Mutating a nanobody against a Sinorhizobium CHRD domain-containing protein

The target is a CHRD domain-containing protein from Sinorhizobium, possibly one domain of it: MPANDSAASGSGNITLDTDAKKLTWTVTSSGLSGEATAAHFHGPAAPGENASPVVDISKSIASGSAEITDQHLADLQSGKWYLNIHTAKFPDGEIRGQLEKAQ

The binder begins as this nanobody: QVQLQESGGGLVQPGGSLRLSCAASGRTSNPYGMSWFRQAPGKEREFVATAEFIGGGTFYADSVQGRFTVSRDNAKNTVYLQMNSLKPEDTAVYYCAIYGESEYGDWRYYWGQGTQVTVSS

This is the structural model for those sequences.
Amino acid sequence: MPANDSAASGSGNITLDTDAKKLTWTVTSSGLSGEATAAHFHGPAAPGENASPVVDISKSIASGSAEITDQHLADLQSGKWYLNIHTAKFPDGEIRGQLEKAQ
Amino acid sequence: QVQLQESGGGLVQPGGSLRLSCAASGRTSNPYGMSWFRQAPGKEREFVATAEFIGGGTFYADSVQGRFTVSRDNAKNTVYLQMNSLKPEDTAVYYCAIYGESEYGDWRYYWGQGTQVTVSS
């Protein structure tokens, strides 16, 4: 995500069903310049690294679920997925945050 | 650098159908998929649909689910949006976009110029 001057913040919390290979997410954000137009989860990447998108969550940004592979599970469990949210003012991405497991 | 050209927009009556095309030329690294967005006058651009390149997944905004279908023709490097049962609220400029990796490793959308769809009596 290119650097920008937005004061927005956001986070993604996930729940993993390792038997069903299912990811459930809740994404919260504050201070966005407008409605989110698209969002993706990316991985594997440590903080400060970039990676390919793995899930397009644009249909249901705030919450939803998706089937995932064994590799996706491993990457998620090691904290290597991040969220990127796009808005009209920041079409290249307004916020980025590493995904955290819900406790 | 990838370039996108939409076509197929026009004027249609409520209940009618249109098929939009998005032809891609040039390159982007590691393209994830092609998406359709739309922007009505005075409104923000909103997500419509995605066709993923790997895995073949398709996803739709709730407002178009069951009415719109996205598909690919890999040989022509083209994505289509079949729009059925059109309503006046579907009136907008429709943009196609590829989500892909930039030369700096960031992931971004590459946008087309848009095609107008007008649904009115």
């Amino acid at each position: 995500m290119p650097a920008n001057d937005s004061a927005a913040s956001g986070s993604g919390n996930i729940t993993l069903d390792t038997d069903a290979k299912k990811l459930t997410w809740t994404v919260t954000s504050s201070g966005l310049s407008g409605e989110a137009t698209a969002a993706h989860f990316h991985g594997p990447a440590a903080p400060g690294e970039n990676a390919s998108p793995v899930v397009d969550i644009s249909k249901s940004i705030a919450s939803g679920s998706a089937e995932i592979t064994d590799q996706h599970l491993a990457d998620l469990q090691s904290g290597k997925w991040y969220l990127n949210i796009h808005t009209a003012k920041f079409p290249d991405g307004e916020i980025r945050g590493q995904l955290e497991k819900a406790q | 650098q990838v370039q996108l050209q939409e076509s197929g927009g026009g004027l249609v009556q409520p209940g009618g159908s249109l098929r939009l095309s998005c032809a891609a030329s040039g390159r982007t690294s590691n393209p994830y998929g092609m998406s359709w967005f739309r922007q009505a006058p005075g409104k923000e651009r909103e997500f419509v649909a995605t066709a993923e390149f790997i895995g073949g997944g398709t996803f739709y905004a709730d407002s178009v689910q069951g009415r719109f279908t996205v598909s690919r023709d890999n040989a022509k490097n083209t994505v289509y949006l079949q729009m059925n049962s059109l309503k006046p609220e579907d009136t907008a400029v429709y943009y196609c976009a590829i989500y892909g990796e930039s030369e700096y490793g960031d992931w971004r959308y590459y946008w087309g110029q848009g095609t107008q769809v007008t649904v009115s009596s």

The site includes target strand residues His40, His42, Asp56 and His86, with loop residues Asn50 to Pro53, Ser58, Lys59, Pro91 and Asp92. It offers rings to pack against, backbone groups for hydrogen bonds, and charges of both signs. Numbering is sequential along each chain, not by an antibody scheme, and all mutations are in the binder. The structures are computed, so every effect on binding should be read as a prediction rather than a measurement.

Each round alters the working design, the best sequence so far. Round 1 combines Tyr99Arg and Gly105Arg in CDR3, and the variant is expected to be a weaker binder. Binder Tyr99 had packed against target His40, His42, Pro53 and His86, hydrogen bonding to His42, while the backbone of binder Gly105 bonded to target Asn50. The variant cannot be placed reliably. Long, charged side chains may fit poorly here, but neither mutation can be blamed alone, and both are dropped.

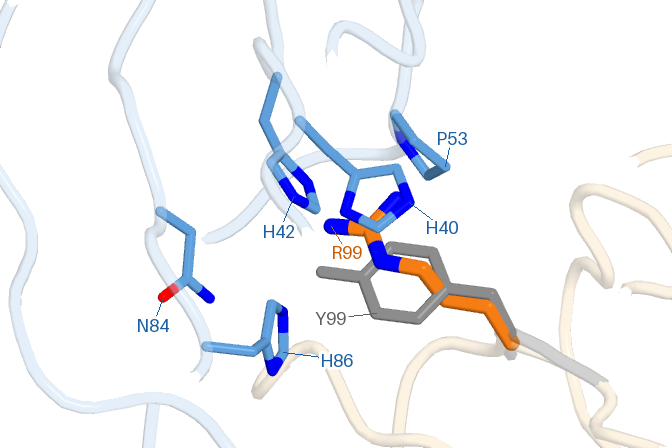
Tyr99Arg overlaid on the earlier pose, with the old side chain gray, the new one orange, and target His40, His42, Pro53 and His86 blue. These views use one predicted model apiece and draw its polar contacts as dashes; only those that persist from model to model count as bonds in the text.

Round 2 pairs Gly33Ser in CDR1 with Phe59Arg in CDR2, making binding more likely, by the model. Binder position 33 has no steady contact either way. Arg59 grazes target Asp56, which phenylalanine did not, while binder Tyr32 and Thr50 lose their contacts with that aspartate. Charge attraction may help, though the credit cannot be divided. Both mutations enter the working design.

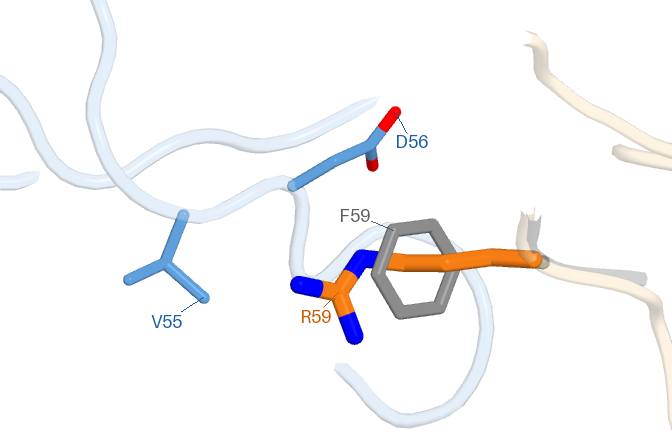
Phe59Arg beside target Val55 and Asp56.

With Arg59Phe and Trp107Tyr, round 3 is expected to give a much weaker binder. Trp107, in binder CDR3, had lain against target His42, Ala51, Ser52 and Pro53 and hydrogen bonded to the Ala51 backbone. Now no dependable complex emerges. Since the starting binder tolerated Phe59, suspicion falls on the smaller ring at 107, without proof. Neither mutation is kept.

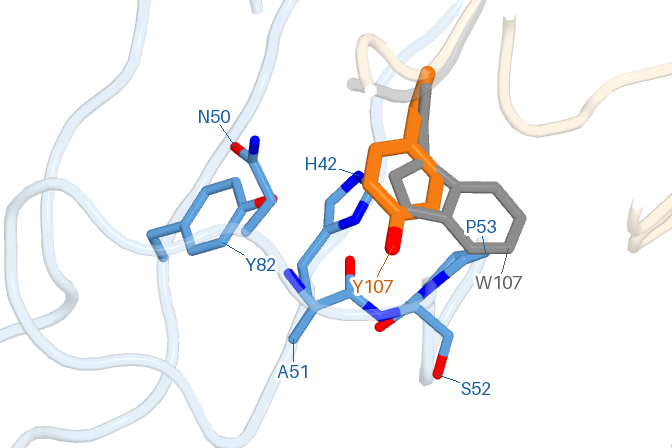
Trp107Tyr overlaid on the earlier pose, near target His42 and Asn50 to Pro53.

Round 4 tries Arg59Trp, which the model finds less likely to bind. Tryptophan packs against target Asp56, where arginine made only glancing contact. A positive charge may suit this acidic neighbor better than added bulk does, and arginine stays.

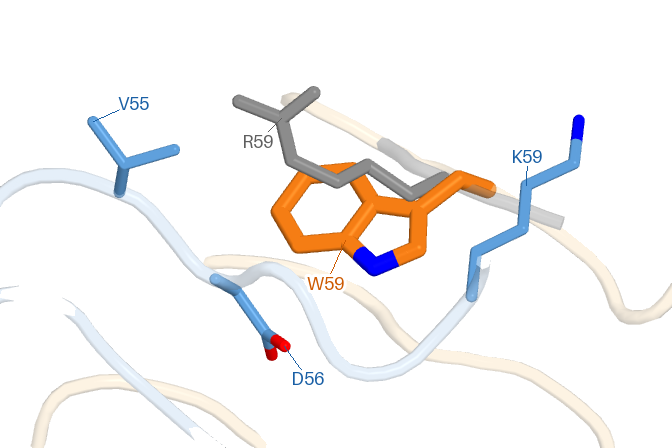
Arg59Trp with target Val55, Asp56 and Lys59.

In round 5, Trp107Ser is expected to weaken binding greatly. Serine is too small to cover target His42 and Ala51 to Pro53 as the indole did, which probably explains why the variant finds no convincing position. It is discarded.

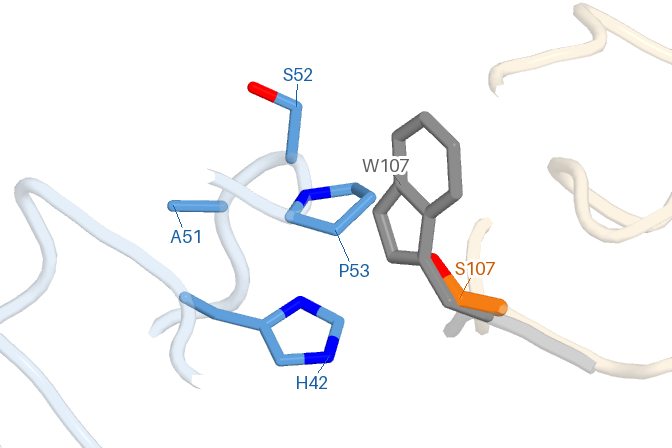
Trp107Ser superimposed on the earlier pose, facing target His42 and Ala51 to Pro53.

Round 6 introduces Tyr32His and Tyr109Ile, and by the model binding becomes far less likely. Binder Tyr32, in CDR1, had rested on target Pro53. Binder Tyr109, in CDR3, had packed against target Ala38, His40 and His86, with a hydrogen bond to His40. Isoleucine offers neither ring nor hydroxyl, but the new arrangement is uncertain and either mutation could be responsible. Both tyrosines remain.

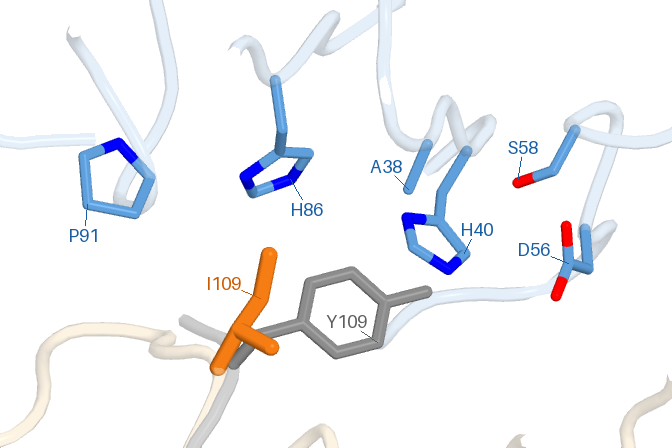
Tyr109Ile overlaid on the earlier pose, among target Ala38, His40 and His86.

Tyr32Val and Gly105Leu, in round 7, yield what is expected to be a much weaker binder. Valine removes the ring that met target Pro53, and leucine may restrict the glycine backbone that bonded to target Asn50. No reliable structure distinguishes these explanations, and the pair is set aside.

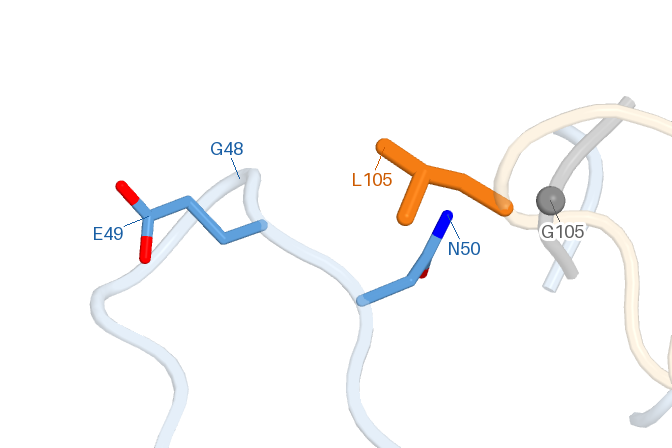
Gly105Leu placed on the earlier pose, next to target Gly48, Glu49 and Asn50.

Round 8 makes Trp107Ile, and the model rates binding as far less likely. The contacts with target His42 and Ala51 to Pro53 give way to no well-defined complex. Hydrophobicity alone seems insufficient, since isoleucine lacks the indole's flat face and hydrogen bond donor. Tryptophan is retained.

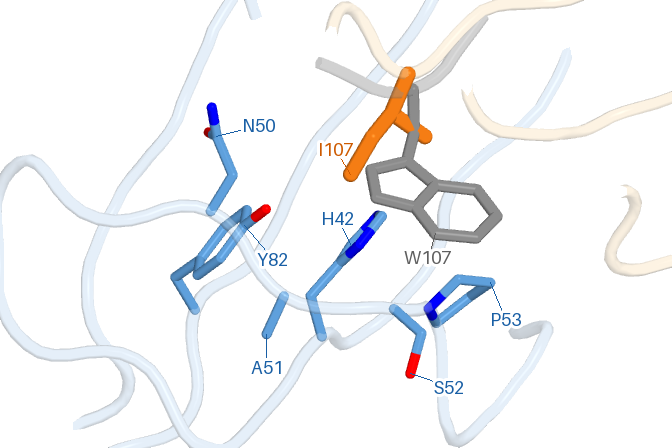
Trp107Ile overlaid on the earlier pose, with target His42, Ala51, Pro53 and Tyr82.

For round 9 the mutation is Tyr32Ile, and a much weaker binder is expected. This change alone leaves the nanobody without a trustworthy placement, suggesting that a branched aliphatic group cannot replace the ring against target Pro53. The working design is unchanged.

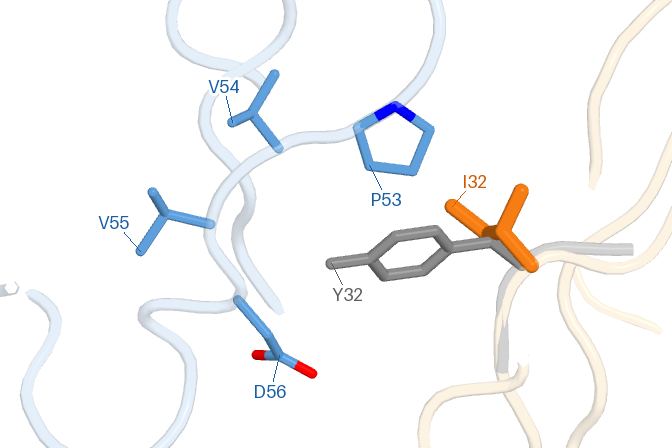
Tyr32Ile superimposed on the earlier pose, beside target Pro53 to Asp56.

Round 10 brings Arg108Lys in CDR3, expected to make a much stronger binder. Lysine still packs against target Asp92 but loses arginine's salt bridge. Elsewhere, binder Tyr32 gains packing with target His40, binder Phe47 with target Thr37, and the backbone of binder Thr58 bonds to target Lys59. Binder Tyr99 loses hydrogen bonds to target His42 and His86, and binder Tyr109 leaves target Ala38. The slimmer charged group may let the whole interface settle differently. Lys108 is carried forward.

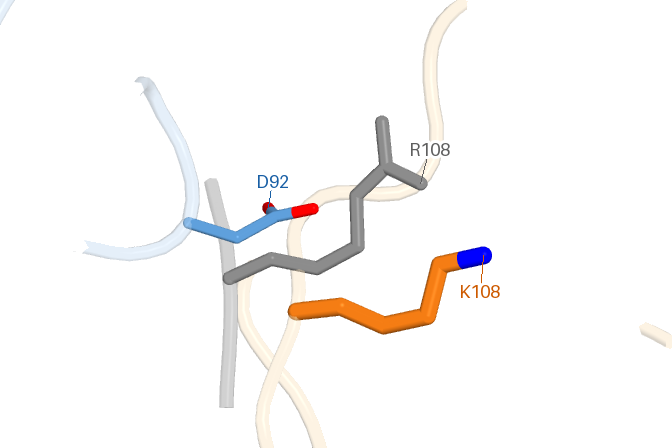
Arg108Lys next to target Asp92.

In round 11, Tyr32His leaves the nanobody less likely to bind, by the model. Histidine keeps the contact with target Pro53 but loses target His40, perhaps because its smaller ring cannot span both. It is not adopted.

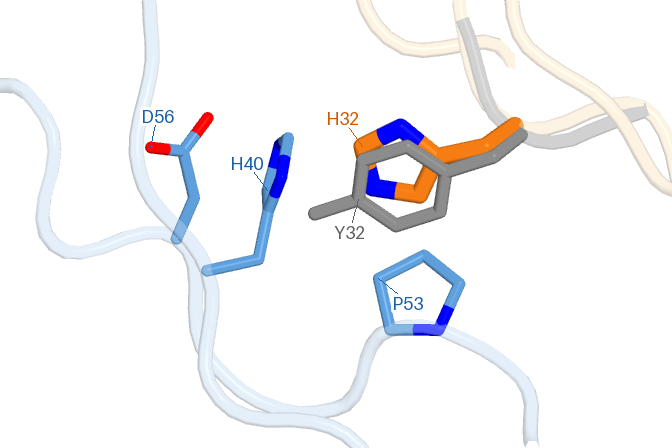
Tyr32His with target His40, Pro53 and Asp56.

Round 12 tests Tyr32Trp, and weaker binding is expected. The larger ring holds target Pro53 but trades His40 for Val54. Binder Arg59 gains a salt bridge to target Asp56, while binder Thr58 loses its bond to target Lys59. The extra bulk seems to shift the fit, and tyrosine stays.

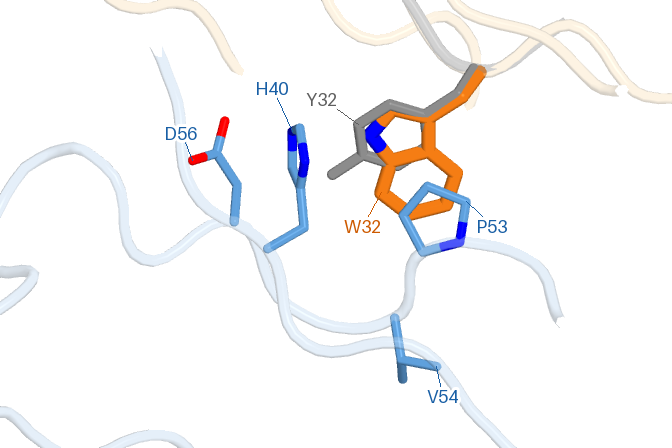
Tyr32Trp among target His40, Pro53, Val54 and Asp56.

Asp106Gly, in round 13, makes binding far less likely according to the model. This CDR3 aspartate only brushed target Pro2 and Asn50, so its contacts do not explain why the variant lacks a settled pose. Glycine might loosen the loop beside binder Trp107. Aspartate is kept.

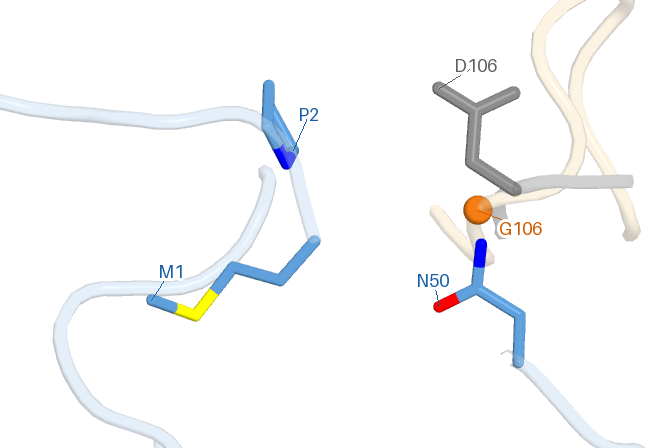
Asp106Gly near target Met1, Pro2 and Asn50.

Round 14 applies Trp107Ser with Lys108 now present, and the result is expected to bind much more weakly. As before, removing the indole from target His42 and Ala51 to Pro53 leaves no credible complex. The neighboring lysine does not compensate, and the mutation is dropped.

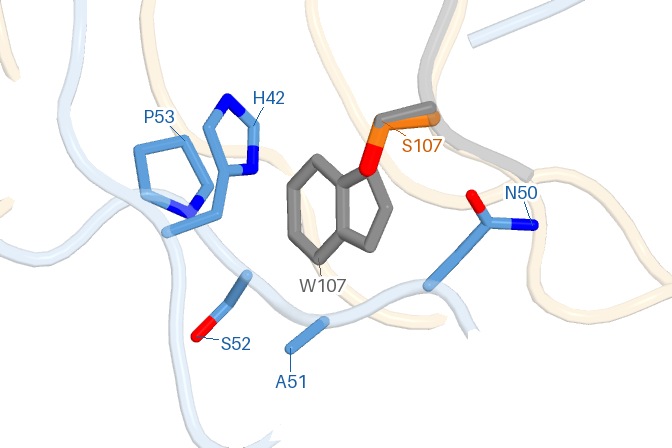
Trp107Ser placed on the earlier pose, against target His42 and Asn50 to Pro53.

Round 15 takes Tyr32Val alone, which is far less likely to bind, by the model. Tyrosine had spanned target His40 and Pro53, whereas the valine variant cannot be positioned with confidence and is rejected. Among single mutations here, rings cost less than branched side chains, suggesting that a flat face matters.

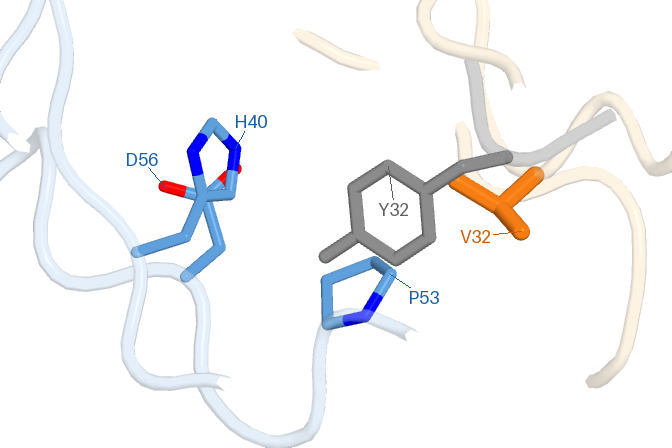
Tyr32Val facing target His40, Pro53 and Asp56.

Round 16 joins Arg59Tyr with Tyr109Phe, and the expectation is a much weaker binder. In the current working design, Arg59 hydrogen bonds to target Ser58 and the Thr37 backbone and lies against target Ser58 and Lys59. Binder Tyr109 now rests on target Pro91, its backbone bonded to target Asp92. The variant's placement is unresolved. Losing either arginine's polar group or tyrosine's hydroxyl could matter, and neither mutation is retained.

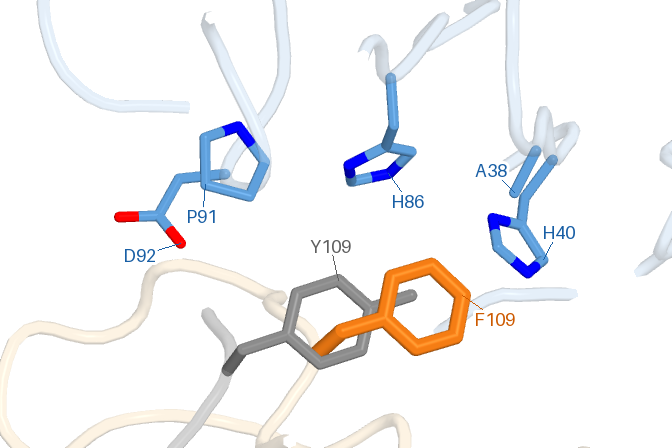
Tyr109Phe with target His40, His86, Pro91 and Asp92.

In round 17, Glu52Lys in CDR2 is expected to give a stronger binder. Glutamate had put a negative charge close to target Asp56, and lysine forms a salt bridge with it. Turning repulsion into attraction is the likely benefit. Lys52 joins the working design.

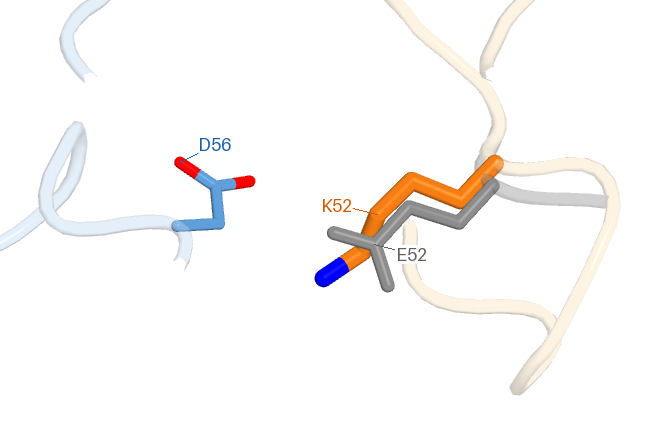
Glu52Lys beside target Asp56.

Round 18 makes Tyr99Leu, and modelled binding becomes far less likely. Leucine still meets target His40 and Pro53 but misses His86, which binder Tyr109 now touches. Binder Arg59 gains bonds to target Asp56 and Ser58, but the binder loses its Lys52 salt bridge, Phe47 packing and Thr58 backbone bond. The tyrosine ring apparently helps align the wider interface, and it stays.

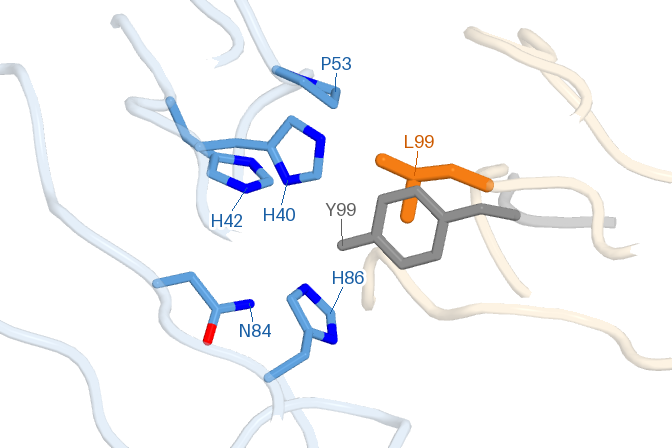
Tyr99Leu among target His40, His42, Pro53 and His86.

Round 19 tries Thr58Tyr in CDR2, which is about as likely to bind, by the model. Both residues bond to target Lys59 through their backbone, so the side chain probably matters little. Threonine remains.

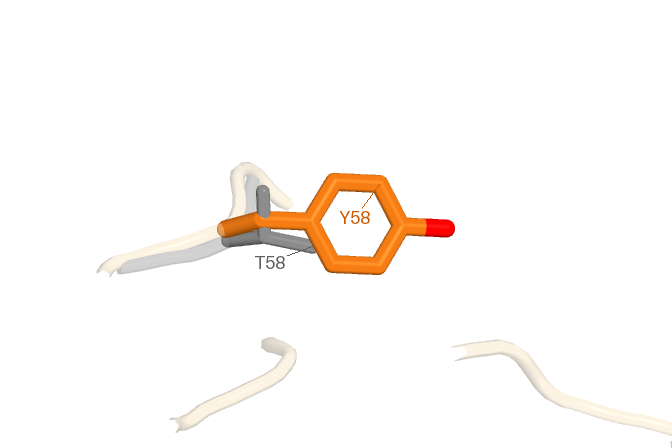
Thr58Tyr, with no target residue near enough to be drawn.

The best design carries Gly33Ser, Glu52Lys, Phe59Arg and Arg108Lys, and is expected to be a much stronger binder than the starting nanobody: QVQLQESGGGLVQPGGSLRLSCAASGRTSNPYSMSWFRQAPGKEREFVATAKFIGGGTRYADSVQGRFTVSRDNAKNTVYLQMNSLKPEDTAVYYCAIYGESEYGDWKYYWGQGTQVTVSS

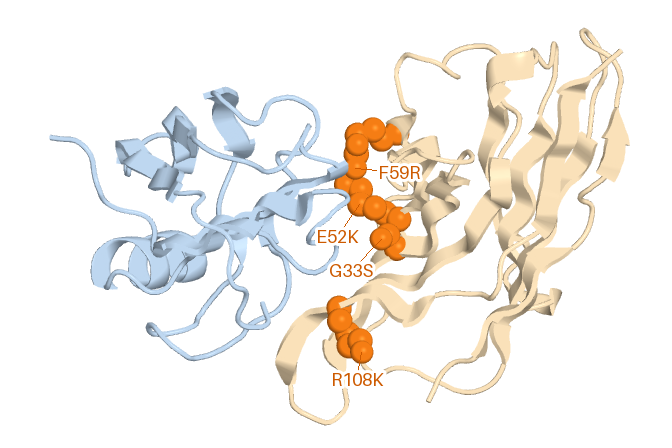
The final complex, with the target pale blue, the binder pale orange and the side chains changed from the start as orange spheres.

For this target, the predictions favor an aromatic core on the binder: Trp107 against target His42 and Ala51 to Pro53, Tyr99 across target His40, Pro53 and His86, and Tyr32 on target His40 and Pro53. Around that core they favor lysine at binder position 52 opposite target Asp56, lysine over arginine at 108 beside target Asp92, and arginine over tryptophan at 59. They also support keeping binder Asp106 and, more tentatively, Gly105 and Tyr109, which were changed only alongside other residues.

The predictions argue against small or aliphatic replacements in the binder's aromatic core, a smaller or larger ring at 32, glycine at 106, and a negative charge facing target Asp56.